# Fitting a minibinder to the strand edge of a Rid family hydrolase

The edge of a β-strand poses a double chemical problem. Its backbone needs hydrogen-bonding partners in the right register, while the side chains around it need a surface of matching shape and polarity. The site studied here, on a Rid family hydrolase from Maricaulaceae, combined such an edge with a neighboring helix and a loop.

Target sequence: MKEGPHIWVSGTVAVGEDGQPFAPGDMEAQTRRCLEIIEAALKKLGADMRHVRRTRVFVTDMSAEAQAAFARAHSAVFGDCPPASALYGISALAGPDFLVEVEADAYLAADA

Starting binder, 72 residues: SEFEFQDLDKLGKRWYSVIAEVKDGDETSFVIRNIMFLSKDGEEPTEEEVIEFAKEYVESRGFDSLASVIKN

Computed backbone of the complex, before any changes:
């Protein structure tokens, strides 16, 4: 059977190990942190970032500088295995120091 | 009284990824939810408290079972 589990990762914000927003004001660092948290969850299930098929990304800053910062972090992780992706500008996240939230869908083939 | 006006940025916030299993016949899927466990006095919950909360959360959302929990 080539069917494996679908993995649905709810929106993930850049929370630090101390429970506070990670790297306030830094879109690139926060995007990397979101993807790090997602990766940890996928690895628990025997998957990794190469199994991500879609990301949806929500940001509170759509300036050209912020979009470039987001893109650097996102492509560093997915450059050789890009998912379907969308970037959305929104008014707010769970707290004022969170700049980005990432939602991911992954699929793990049964023999992969 | 233990109640006081508080700044949320000063509260002990503990973030966990709760990995839930969902079954539909022979199909298995997983839902990962990021949950903040907020302690009134900033104390970190014990591992047992986190697991108990995660199981209750999974059951309350109609997921089939708790697969794992990760402290973030």

The binder's second strand paired with the target's backbone from His6 to Ser10. Binder Phe30 and Ile32 lay against nonpolar target side chains, Ile19 and Ile70 met the helix, and Trp15 reached the loop. Each trial was compared with the working design, the best one up to that point. All structures and changes in binding were computed, and none was checked by experiment.

## Trial 1: Proline in place of Leu8, tyrosine in place of Trp15

Binder Leu8, in a loop, had no lasting target contact. Trp15, on the first strand, lay against target Val15 and Gly19 and hydrogen-bonded to the Gly19 backbone. The variant was predicted to bind more tightly and became the working design. Tyr15 kept the packing without the hydrogen bond, and Pro8 stayed clear of the target. Proline may have stiffened its loop, or the smaller ring may have fitted better, but neither substitution was tested alone.

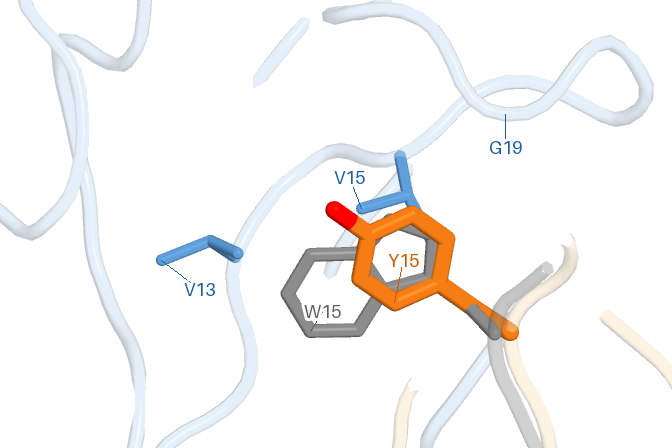
Tyrosine in place of Trp15, with the old side chain gray, the new one orange, and target Val13, Val15 and Gly19 blue. These views use one predicted model apiece and draw its polar contacts as dashes; the text follows the consensus of the predictions, so the two can differ.

## Trial 2: Tryptophan in place of Tyr15, aspartate in place of Asn72

Binder Tyr15 rested on target Val15 and Gly19. The terminal Asn72 touched target Ile37 and hydrogen-bonded through its backbone to target Arg33. The calculation strongly disfavored the pair and gave no reliable bound structure. Since the starting design had accommodated tryptophan, the added charge beside nonpolar Ile37 was a plausible but unproven cause.

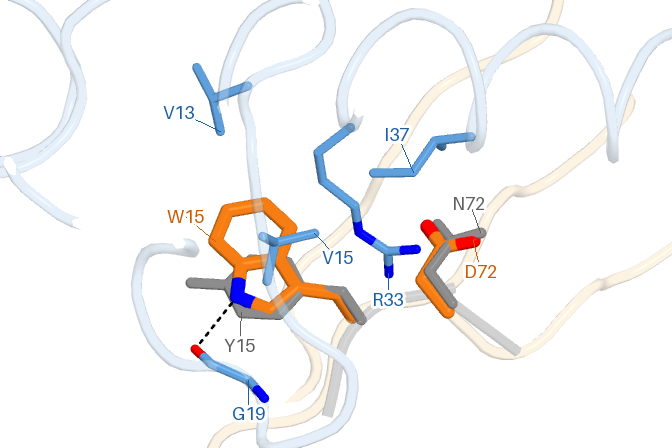
Trp15 and Asp72 with target Val13, Val15, Gly19, Arg33 and Ile37.

## Trial 3: Glutamate in place of Thr28, histidine in place of Phe30

On the pairing strand, binder Thr28 only grazed target Pro5 and His6, whereas Phe30 covered Pro5, Ile7 and Leu45. This variant scored far below the working design. Glu28 remained peripheral, and His30 kept the backbone hydrogen bonds but packed only against Leu45. Binder Tyr15 also lost target Gly19, and binder Arg33 its bond to Ser10. A smaller, polar ring probably suited the hydrophobic patch poorly, although glutamate may have contributed.

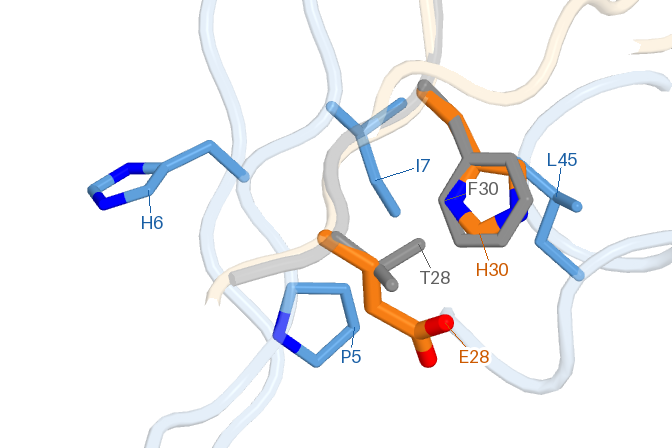
Glu28 and His30 with target Pro5, His6, Ile7 and Leu45.

## Trial 4: Valine in place of Ile32

Binder Ile32 touched target Val9 and Ala41 while its backbone bonded to Trp8 and Ser10. The prediction was essentially unchanged, and isoleucine stayed. Valine preserved these contacts, while binder Tyr15 traded target Gly19 for Ile37. Both side chains branch at the β-carbon, a shape well suited to strands, which may have made them interchangeable.

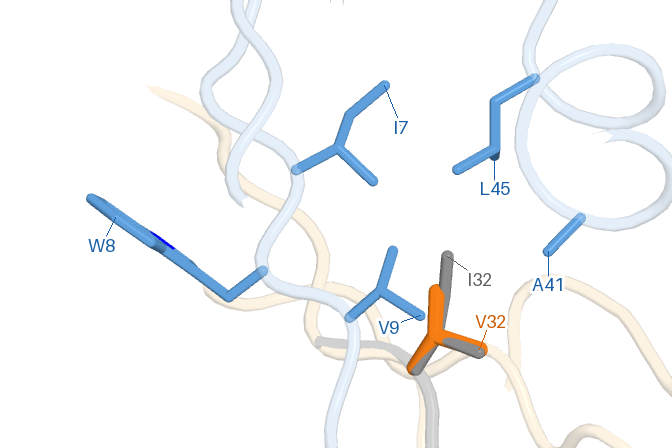
Valine in place of Ile32, with target Ile7, Trp8, Val9, Ala41 and Leu45.

## Trial 5: Alanine in place of Lys13

Binder Lys13 sat in a loop, brushing target Asp18 and Gly19. Alanine came out ahead in the prediction and was carried forward. Its contacts were equally faint, so they did not explain the gain. Removing a flexible side chain that formed no steady salt bridge may have helped.

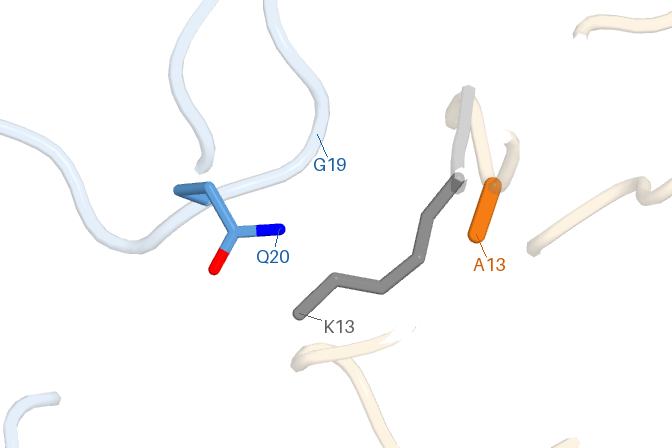
Alanine in place of Lys13, with target Gly19 and Gln20.

## Trial 6: Phenylalanine in place of Lys10

Binder Lys10, also in a loop, made glancing contact with target Gln20. The variant was predicted to bind more weakly. Phe10 found no steady partner, binder Ile32 lost a contact with target Ile7, and binder Asn34 gained a hydrogen bond to the Gly11 backbone. An exposed hydrophobic ring presumably suited this position less well than lysine.

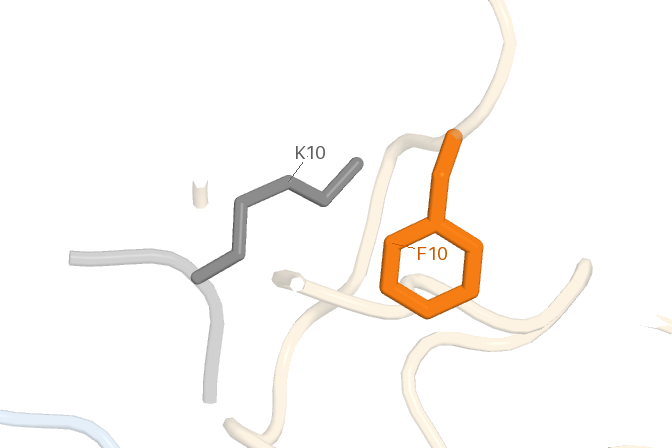
Phenylalanine in place of Lys10, with the old binder laid onto the new pose and no target residue near enough to draw.

## Trial 7: Valine in place of Ile70

Binder Ile70, on the third strand, leaned on Ala40 and Lys44 of the target helix. Valine was superior by the score and entered the working design. It retained only the Lys44 contact. The shorter side chain perhaps let the sheet settle more comfortably against the helix, though the contacts themselves showed no gain.

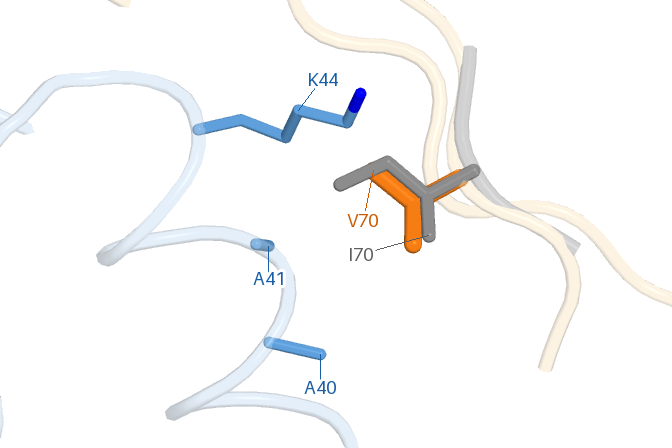
Valine in place of Ile70, with target Ala40, Ala41 and Lys44.

## Trial 8: Phenylalanine in place of Lys10, with Val70 present

Binder Lys10 still only skimmed target Gln20. The substitution came out behind in the prediction. Phe10 again lacked a partner and the Asn34 bond to target Gly11 reappeared, but this time the Ile7 contact was not lost. The exposed ring was therefore the likelier explanation for both results.

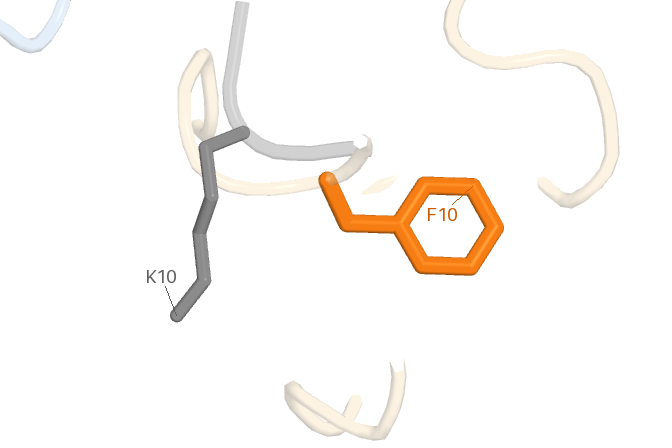
Phenylalanine in place of Lys10, with no target residue near enough to draw.

## Trial 9: Tyrosine in place of Phe30

Binder Phe30 covered target Pro5, Ile7 and Leu45, with backbone bonds to His6 and Trp8. Tyrosine scored about level and was not adopted. All these contacts persisted, suggesting that the six-membered ring did the work and that the hydroxyl was merely tolerated.

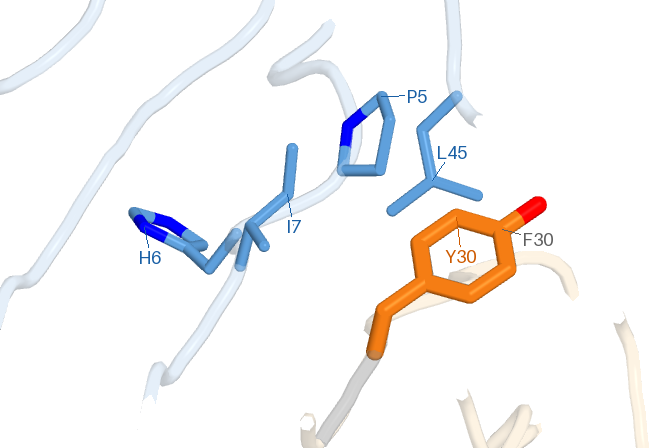
Tyrosine in place of Phe30, with target Pro5, His6, Ile7 and Leu45.

## Trial 10: Methionine in place of Arg14

Binder Arg14, on the first strand, lay against target Asp18 and hydrogen-bonded to its backbone. Methionine was disfavored by the calculation. It kept the packing but lost the bond, although binder Asn34 gained one to target Gly11. This acidic loop probably preferred a positively charged hydrogen-bond donor to a nonpolar chain.

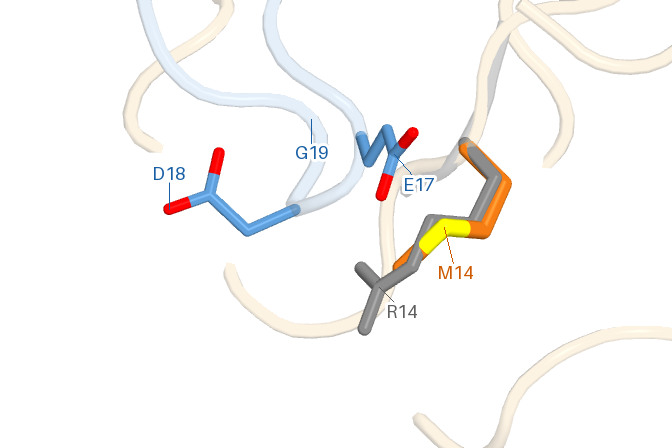
Methionine in place of Arg14, with target Glu17, Asp18 and Gly19.

## Trial 11: Leucine in place of Ile32

In the working design, binder Ile32 now touched target Ile7, Val9 and Ala41. Its isomer was predicted to bind much more weakly. Leu32 kept the same neighbors and backbone bonds, while binder Asn72 lost its bond to target Arg33 and Asn34 gained one to Gly11. Because valine had been tolerated, moving the branch out to the γ-carbon probably spoiled the fit between strand and helix.

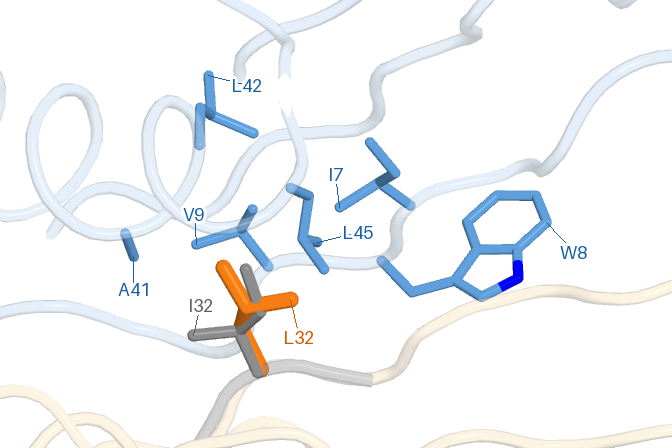
Leucine in place of Ile32, with target Ile7, Trp8, Val9, Ala41, Leu42 and Leu45.

## Trial 12: Alanine in place of Lys71

Binder Lys71, on the third strand, came just within reach of target Glu17. The variant was inferior by the score. Ala71 had no steady contact, and binder Tyr15 left target Gly19 for Ile37 and Val13, hydrogen-bonding to the latter's backbone. Even a loose attraction between lysine and glutamate may have helped to position the loop.

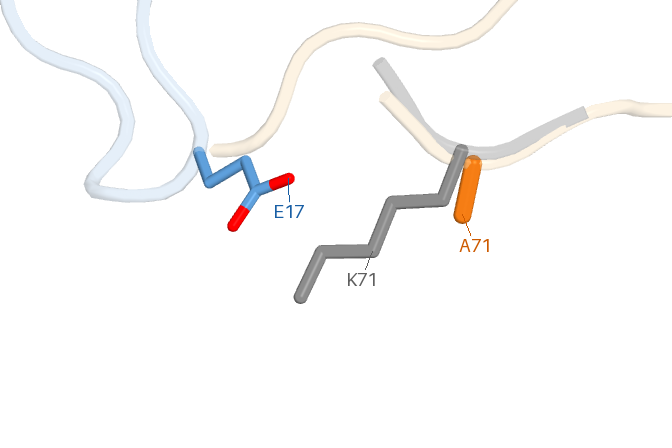
Alanine in place of Lys71, with target Glu17.

## Trial 13: Lysine in place of Glu59

Glu59 belonged to the binder's helix and had no persistent target contact. Reversing its charge made no clear difference to predicted binding, so glutamate remained. Lysine likewise stayed off the target, which probably explained the indifference.

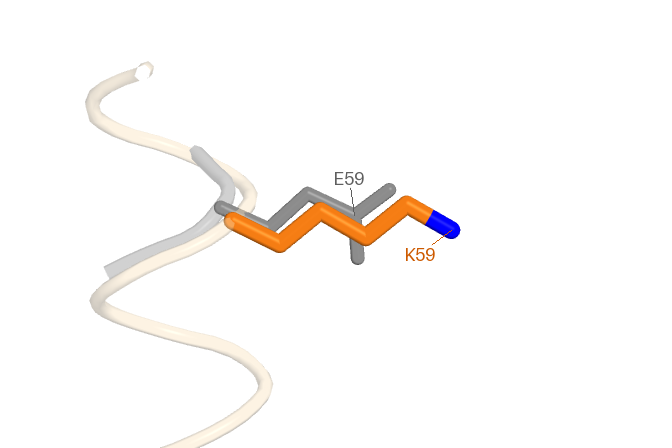
Lysine in place of Glu59, with no target residue near enough to draw.

## Trial 14: Lysine in place of Tyr15

The ring of binder Tyr15 rested on target Val15 and Gly19. Lysine fell far behind in the prediction. It only brushed Val15 and Glu17, and binder Arg14 lost its hold on target Asp18, though the Asn34 bond to Gly11 appeared. A broad ring evidently supported this loop in a way that a flexible cation could not, despite the nearby acids.

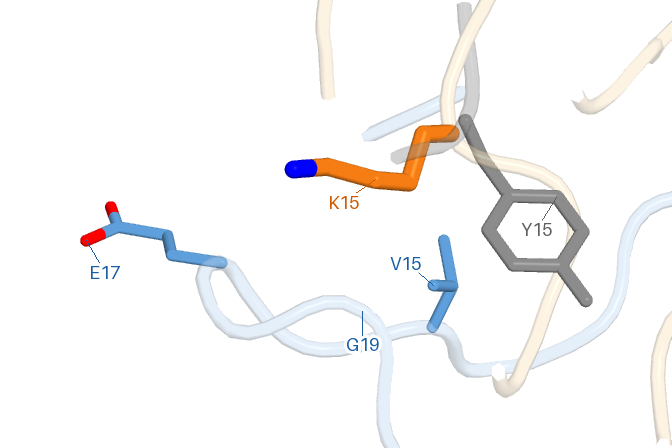
Lysine in place of Tyr15, with target Val15, Glu17 and Gly19.

## Trial 15: Arginine in place of Ile32

Binder Ile32 nestled among target Ile7, Val9 and Ala41. Arginine scored far below it, and the complex could not be modelled reliably. A long, charged side chain was probably both too large and too costly to strip of water in this nonpolar space.

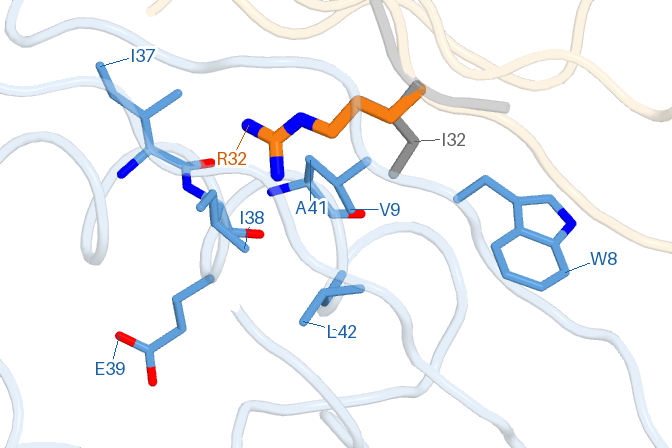
Arginine in place of Ile32, with the variant laid onto the earlier design's pose among target Trp8, Val9, Ile37, Ile38, Glu39, Ala41 and Leu42.

## Trial 16: Alanine in place of Ser68

Binder Ser68, on the third strand, lightly touched target Lys44. The calculation rated alanine about the same, and serine was retained. Ala68 packed against Lys44, but binder Val31 lost contact with target Trp8, so a gain and a loss may have cancelled.

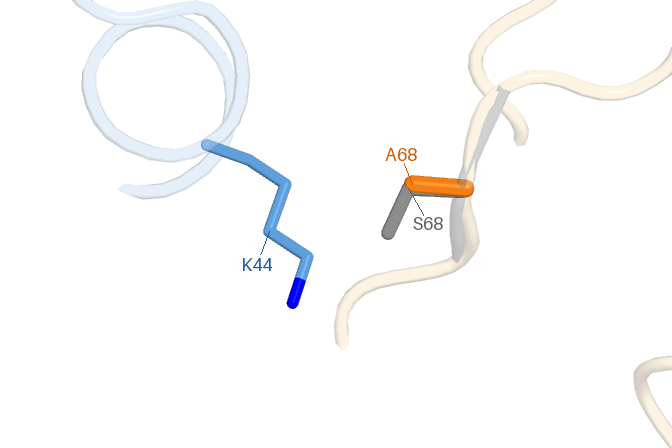
Alanine in place of Ser68, with target Lys44.

## Trial 17: Leucine in place of Phe30

Binder Phe30 spanned target Pro5, Ile7 and Leu45. With leucine, predicted binding was much weaker. The same neighbors and backbone bonds remained, and binder Asn34 gained its bond to target Gly11, so the contacts did not account for the loss. Given the tolerance of tyrosine, the patch seemed to need a broad, flat ring more than hydrophobicity alone.

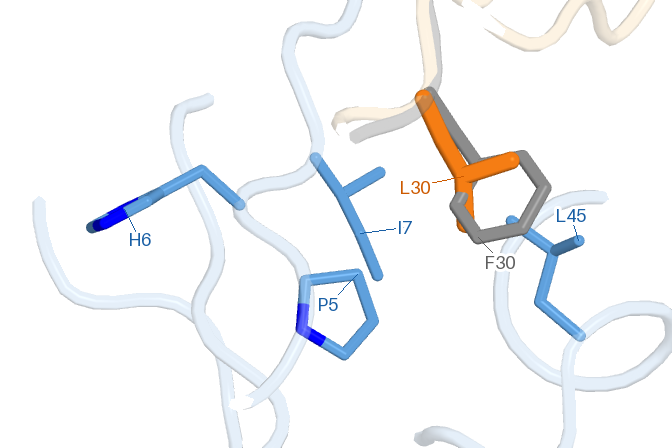
Leucine in place of Phe30, with target Pro5, His6, Ile7 and Leu45.

## The resulting design

The best design carried Pro8, Ala13, Tyr15 and Val70. It scored far above the starting binder, and its interface was predicted with confidence.

Final sequence: SEFEFQDPDKLGARYYSVIAEVKDGDETSFVIRNIMFLSKDGEEPTEEEVIEFAKEYVESRGFDSLASVVKN

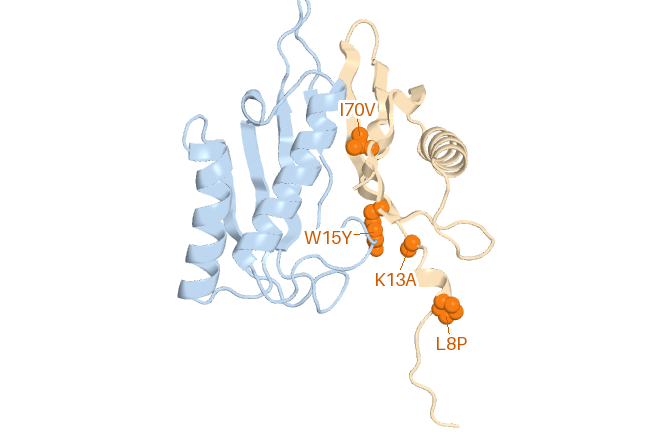
The whole final complex, with the target pale blue, the binder pale orange, and side chains that differ from the start as orange spheres.

## What this target wants from a binder

The predictions favored a strand paired with target His6, Trp8 and Ser10 and bearing two closely fitted side chains. Binder position 30 called for phenylalanine or tyrosine over target Pro5, Ile7 and Leu45. Position 32 called for β-branched isoleucine or valine beside Val9 and Ala41. Leucine at either position, or arginine at 32, was strongly disfavored.

At the target loop, the calculation favored an aromatic ring at binder position 15, arginine at 14 and lysine at 71, with alanine preferred to lysine at 13. Against the helix, valine outscored isoleucine at 70. Binder Ile19, Arg33, Asn34 and Asn72 also held contacts, but none was varied alone.

The predictions argued against exposing a hydrophobic ring at position 10, and against trusting an extra hydrogen bond, since the one from binder Asn34 to target Gly11 recurred in inferior variants. They appeared to reward side-chain shape and chemical fit above the mere addition of contacts.